Biochemist: The target is a GAF domain-containing protein from Rhodospirillales.

Target sequence: MNANTHLSGRHSAPPPNPARAGASMDSIVVWLQDPARRLHGMIREIPGFAPLRHISLSVYDSETDMLWAFPCHCDDTAKPEITEIDMSDVPSLVLLADGEEPRIVADMAAFGDQGRYHTHGARNSDSRSCMTAPITLDGRFLGFVIFGAAIPNFFTPAAQDTLLTFTEAFGILIERAAQLSD

Starting minibinder: MPYSIEDEKFGLEQDLKGKSEEEIEERIEKLIKRNGFKYLDKVFKGQPELEPIYLKVKKRLQQ

All structures and binding outcomes here are computed predictions, not measurements.

Would Y3F hurt how this binder sticks to the target?

Structural biologist: No, no real effect is predicted. In the binder's opening loop, Tyr3 rests against target Ile85, Val90, Leu93 and Thr119. Phenylalanine loses Thr119 but keeps the hydrophobic partners, so the hydroxyl seems dispensable. The starting design remains the parent.

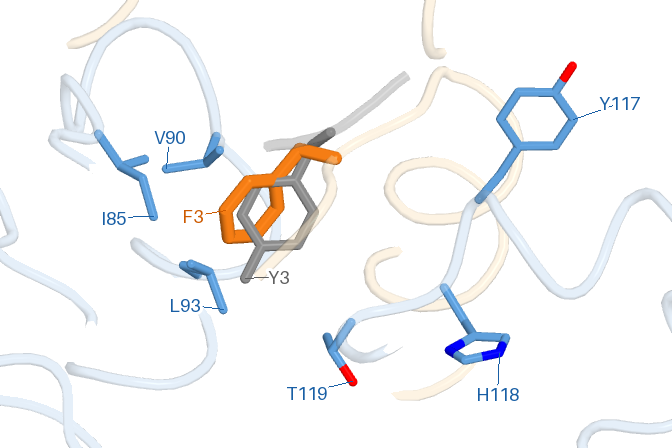
Y3F is shown with the old side chain gray, the new one orange, and target residues including Ile85, Val90, Leu93 and Thr119 blue. These views use one predicted model apiece and draw its polar contacts as dashes; the text follows the consensus of the predictions, so the two can differ.

Biochemist: Will the target be bound less tightly after F10M?

Structural biologist: No, about equally tightly, by prediction. Phe10, in binder helix 1, meets target Val105 and Phe111, whereas methionine reaches only Phe111. A new hydrogen bond from binder Tyr39 to the target's Asp89 backbone may compensate. The parent stays.

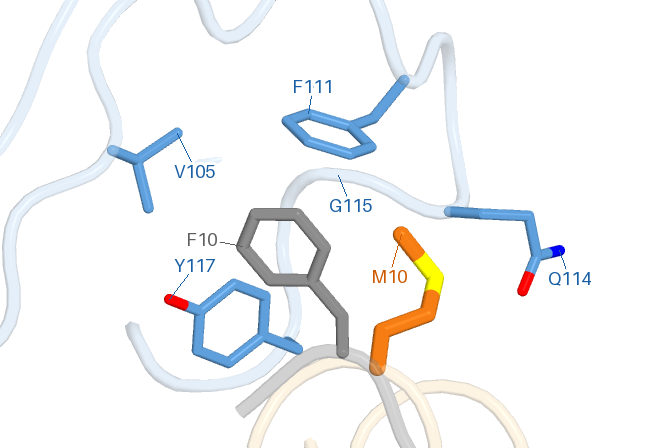
F10M is shown with target Val105 and Phe111.

Biochemist: Assume L12F and R34Y are introduced. Is binding predicted to drop?

Structural biologist: Yes, it is, so neither is kept. Binder Leu12 lies against target Ser92 and Leu95. Arg34, in binder helix 2, forms a salt bridge with target Asp65, hydrogen-bonds to Tyr60 and touches Val94. This candidate cannot be placed reliably, and either replacement could be responsible.

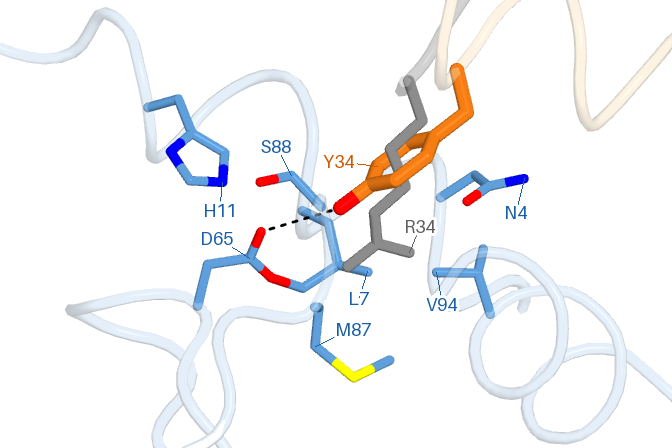
R34Y is shown with target Asp65, Met87 and Val94.

Biochemist: Would Q14A with K30M hurt binding?

Structural biologist: No, little change is expected, and the parent stays. Binder Gln14 only grazes target Arg103 and Ile104, and alanine makes no lasting contact. Methionine trades binder Lys30's salt bridge to target Asp98 for packing against Val94 and Asp98, perhaps an even exchange. Binder Asn35 also picks up target Pro91.

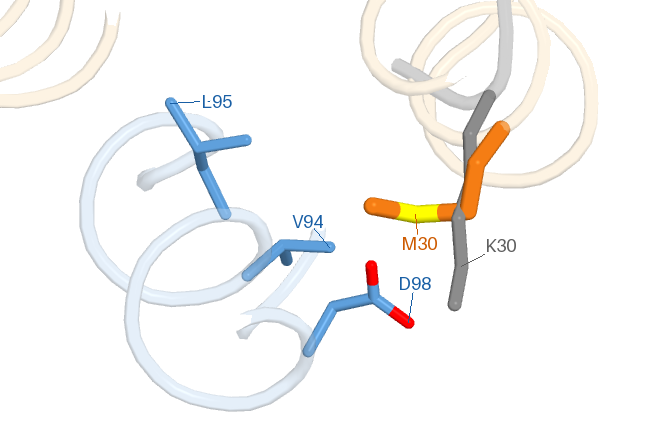
K30M is shown with target Val94, Leu95 and Asp98.

Biochemist: Will the target be held less tightly after P2L and E8M?

Structural biologist: Yes, far less tightly in the prediction, so both are discarded. Binder Pro2 touches target Thr83. Glu8, in binder helix 1, fits against target Val90, Pro91 and Ser92, hydrogen-bonding to Ser92's backbone and side chain. Methionine is ill suited to those bonds, but the candidate's position is uncertain and P2L may contribute.

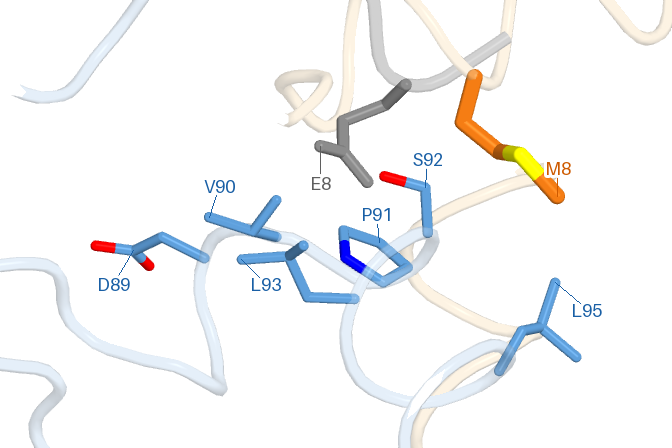
E8M is shown with target Val90, Pro91 and Ser92.

Biochemist: Assume E8S is introduced alone. Is binding predicted to drop?

Structural biologist: Yes, it's predicted to drop, and the binder keeps Glu8. No dependable arrangement emerges. Serine can hydrogen-bond, but is probably too short to reach target Ser92 as glutamate does.

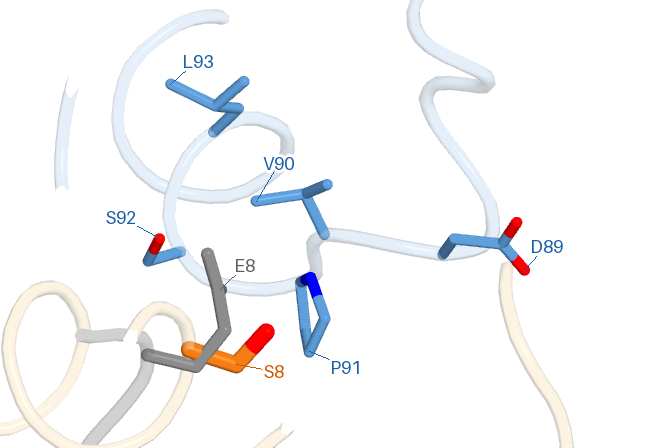
E8S is shown with target Val90, Pro91 and Ser92.

Biochemist: Would R34E hurt the binder's grip?

Structural biologist: Yes, it's predicted to hurt, so binder Arg34 stays. The new contacts are uncertain, but reversing the charge plausibly turns attraction to target Asp65 into repulsion.

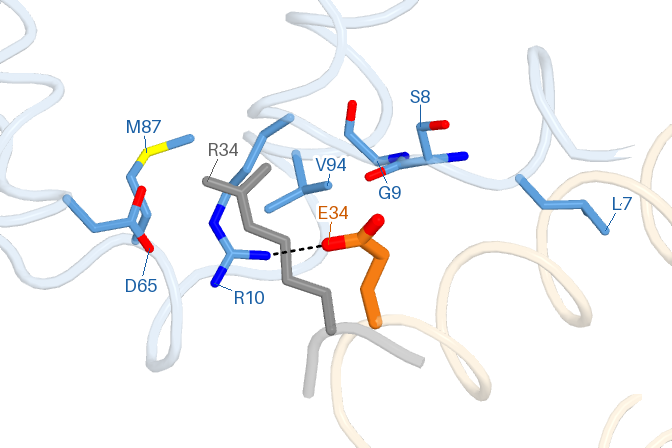
R34E is shown with target Asp65, Met87 and Val94.

Biochemist: Will binding be looser after S4R?

Structural biologist: No, it's modelled as about equally tight. Ser4, in the binder's opening loop, has no persistent partner, and arginine merely brushes target Tyr117. The position looks peripheral, and the parent is unchanged.

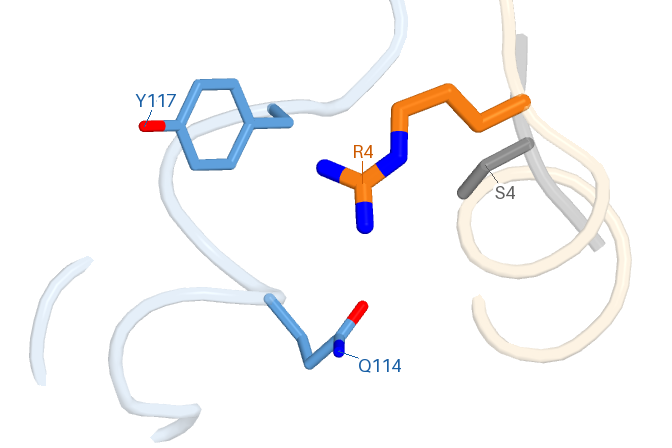
S4R is shown with target Gln114 and Tyr117.

Biochemist: Suppose E8P is introduced. Is binding predicted to drop?

Structural biologist: Yes, a drop is predicted, and the candidate is set aside. Its placement is unresolved, but proline lacks the carboxylate that binder Glu8 offers target Ser92, and it may also distort the binder's first helix.

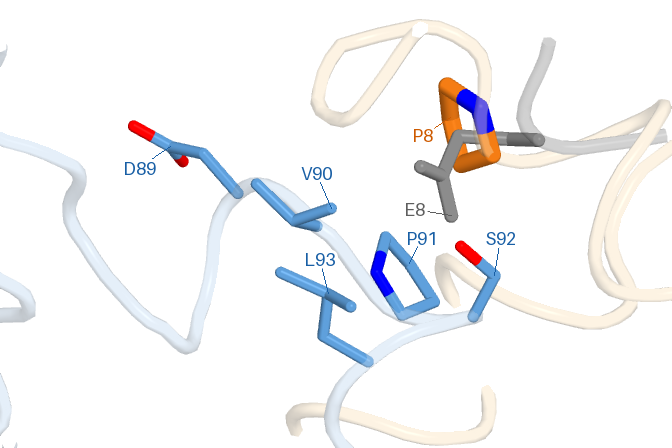
E8P is shown with target Val90, Pro91 and Ser92.

Biochemist: Would R27Y hurt how the binder sticks?

Structural biologist: Yes, it's expected to hurt, so the parent stands. Arg27, in binder helix 2, leans on target Leu95. A rigid ring may fit less well than that flexible, charged chain, though there is no trustworthy bound structure to confirm it.

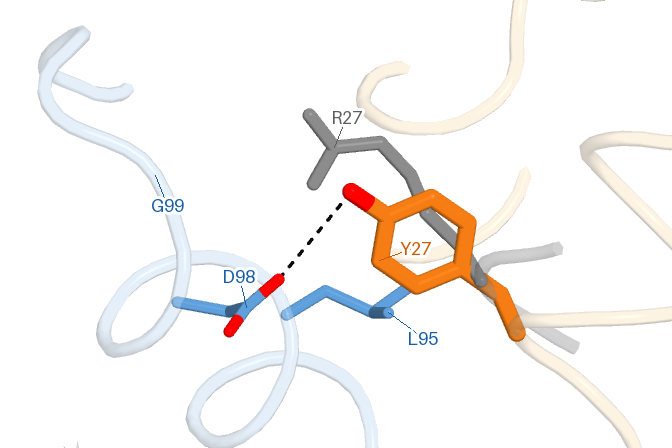
R27Y is shown with target Leu95, Asp98 and Gly99.

Biochemist: Will the target be bound less tightly after P2E and L31I?

Structural biologist: No, predicted binding is similar, and neither is adopted. Binder position 2 gives up target Thr83 and skims Arg123. In binder helix 2, isoleucine covers target Pro91, Val94 and Leu95 just as leucine does, suggesting that either hydrophobic shape suits this patch. Binder Asn35 also gains target Pro91, and binder Tyr39 hydrogen-bonds to the target's Asp89 backbone.

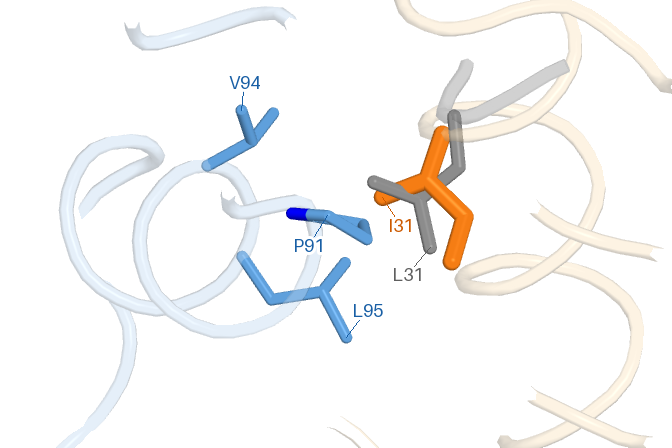
L31I is shown with target Pro91, Val94 and Leu95.

Biochemist: Assume R27I is introduced. Is binding predicted to fall?

Structural biologist: Yes, it's predicted to fall, and binder Arg27 remains. Isoleucine's contacts cannot be assigned reliably. Although the arginine touches target Leu95, hydrophobicity alone seems insufficient here.

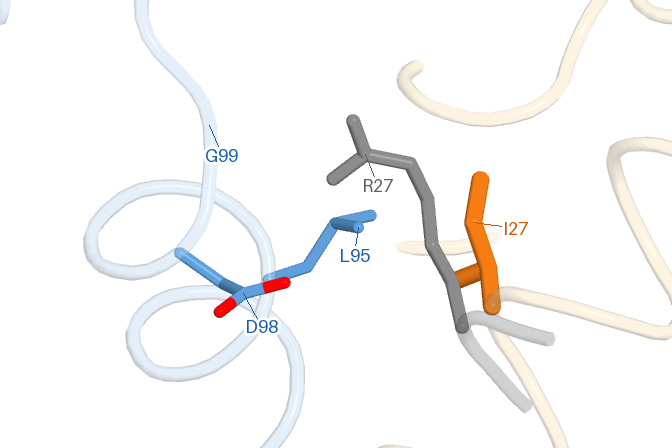
R27I is shown with target Leu95, Asp98 and Gly99.

Biochemist: Would D15T hurt binding?

Structural biologist: No, it's actually predicted to help. Asp15, in binder helix 1, forms a salt bridge with target Arg103. Threonine hydrogen-bonds to that arginine instead and also touches target Leu95, while binder Gln14 settles against Arg103. Having both a hydroxyl and a methyl probably suits this boundary between polar and hydrophobic surfaces. This candidate becomes the parent.

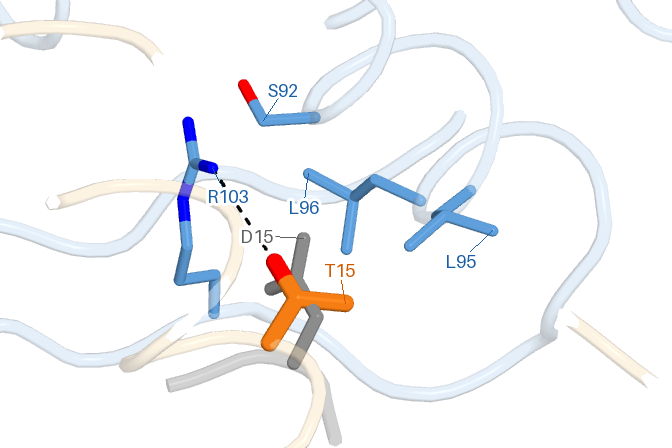
D15T is shown with target Leu95, Leu96 and Arg103.

Biochemist: Will the target be held less tightly after E8Y?

Structural biologist: Yes, far less tightly, as modelled. Tyrosine retains target Val90 but loses Pro91 and Ser92, hydrogen bonds included. Binder Thr15 gains target Leu96, while binder Tyr3 loses target Val90. Together with the earlier replacements here, this suggests that glutamate's bonding to Ser92 is hard to replace. The parent keeps Glu8.

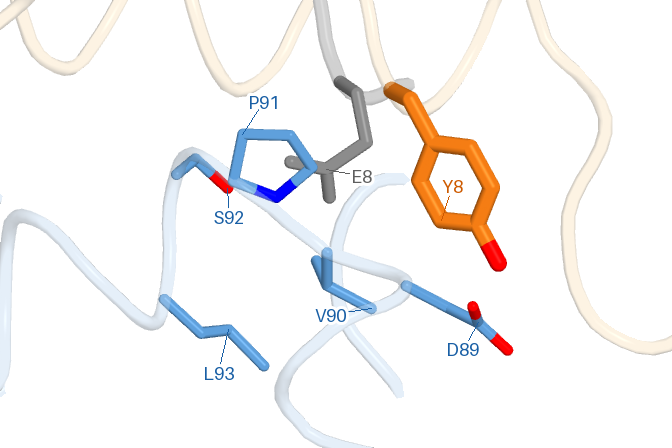
E8Y is shown with target Val90, Pro91 and Ser92.

Biochemist: Suppose R27T is introduced. Is binding predicted to drop?

Structural biologist: Yes, it is, so the parent stays. Here binder Arg27 only grazes target Leu95 and Gly99. Threonine sits against Leu95, but binder Phe10 loses target Val105. These small shifts don't clearly explain the decline.

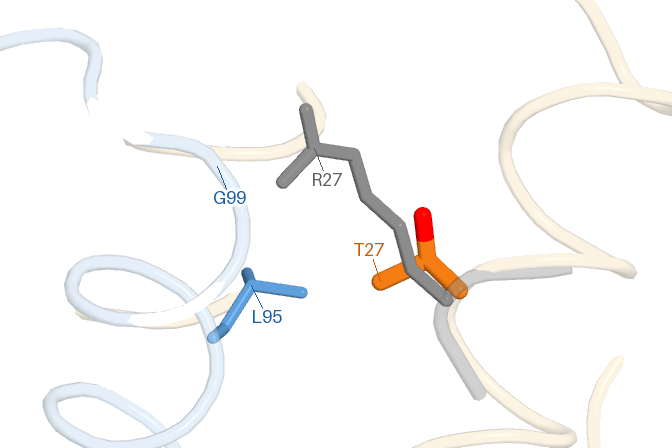
R27T is shown with target Leu95 and Gly99.

Biochemist: Would G11D with K30Y hurt the binder's grip?

Structural biologist: No, the pair is expected to help. In binder helix 1, Asp11 keeps glycine's backbone hydrogen bond to target Arg103 and adds packing against it, where a negative charge may be welcome. Binder Tyr30 exchanges lysine's salt bridge to target Asp98 for contact with Val94. Elsewhere, binder Met1 gains target Arg123, while binder Tyr3 and Leu12 lose target Ile85 and Leu95, respectively. Neither replacement can be credited alone, and both enter the parent.

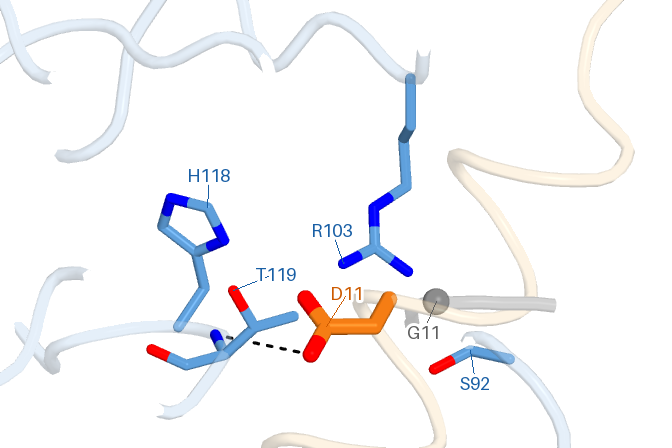
G11D is shown with target Arg103 and His118.

Biochemist: Will binding be looser after R27W?

Structural biologist: Yes, it's computed to be looser, so binder Arg27 stays. Tryptophan preserves the contact with target Leu95, which binder Tyr30 now also reaches, while binder Met1 loses target Arg123. The contacts offer no clear cause. Every replacement tried here removes a positive charge and a flexible chain, and either could matter.

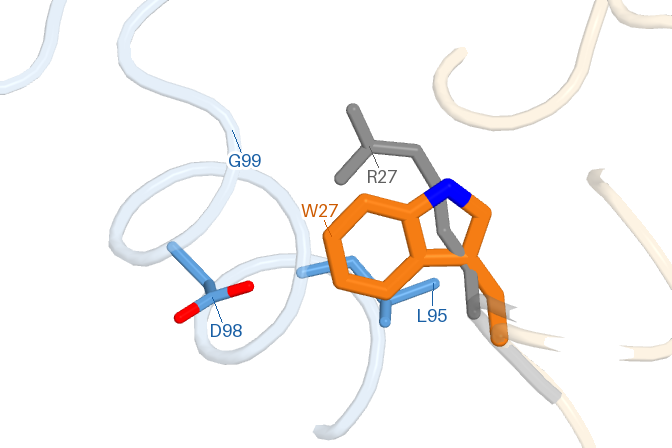
R27W is shown with target Leu95, Asp98 and Gly99.

Biochemist: Assume N35F is introduced. Is binding predicted to drop?

Structural biologist: No, it's predicted to rise. Asn35, in binder helix 2, hydrogen-bonds to the target's Ser88 backbone. Phenylalanine instead spreads across target Ser88, Pro91 and Val94, and covering that largely hydrophobic surface plausibly outweighs the lost bond. Binder Tyr30 gains target Leu95, while binder Met1 and Leu31 lose target Arg123 and Val94, respectively. N35F is kept.

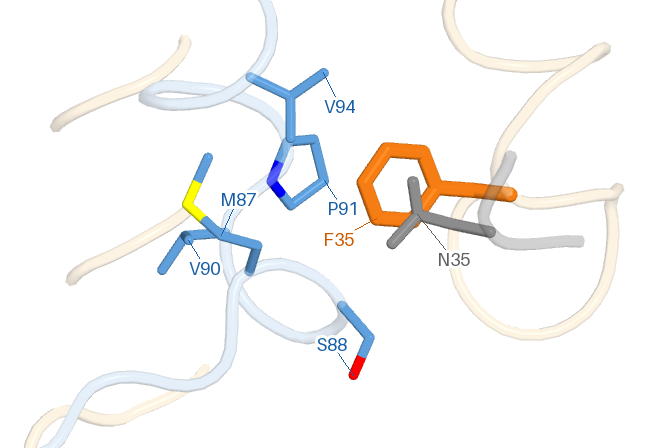
N35F is shown with target Ser88, Pro91 and Val94.

Biochemist: Which design comes out best overall?

Structural biologist: The one carrying G11D, D15T, K30Y and N35F. It is predicted to bind far better than the starting design, with a confidently modelled interface.

Final sequence: MPYSIEDEKFDLEQTLKGKSEEEIEERIEYLIKRFGFKYLDKVFKGQPELEPIYLKVKKRLQQ

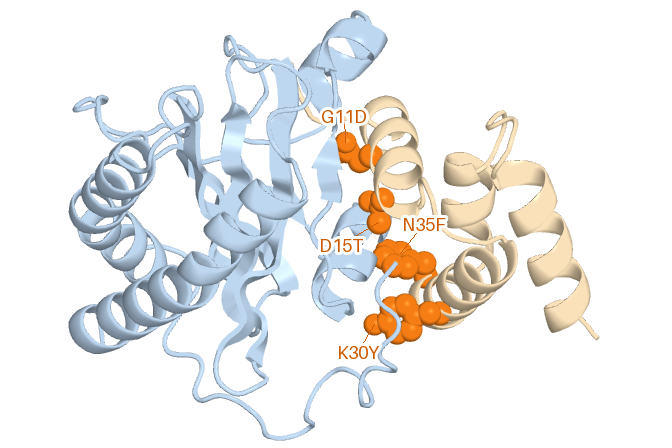
The final complex is shown with the target pale blue, the binder pale orange, and side chains that differ from the start as orange spheres.

Biochemist: What does this target want from a binder?

Structural biologist: The predictions favor hydrophobic cover over target Pro91, Val94 and Leu95, with phenylalanine at binder position 35 and leucine or isoleucine at 31. Around that patch they favor specific polar partners: binder Glu8 for target Ser92, binder Arg34 for target Asp65, and binder Thr15 between target Leu95 and Arg103. Binder Asp11 and Tyr30 are supported as a pair. In the final model, the aspartate meets target Arg103 and His118, and the tyrosine meets target Leu95 and Asp98.

Binder positions 3, 4 and 10 tolerate the replacements tried, without gain. The predictions argue against replacing binder Glu8, reversing the charge at 34, or exchanging Arg27 for an aromatic or beta-branched residue, however modest that arginine's contacts look.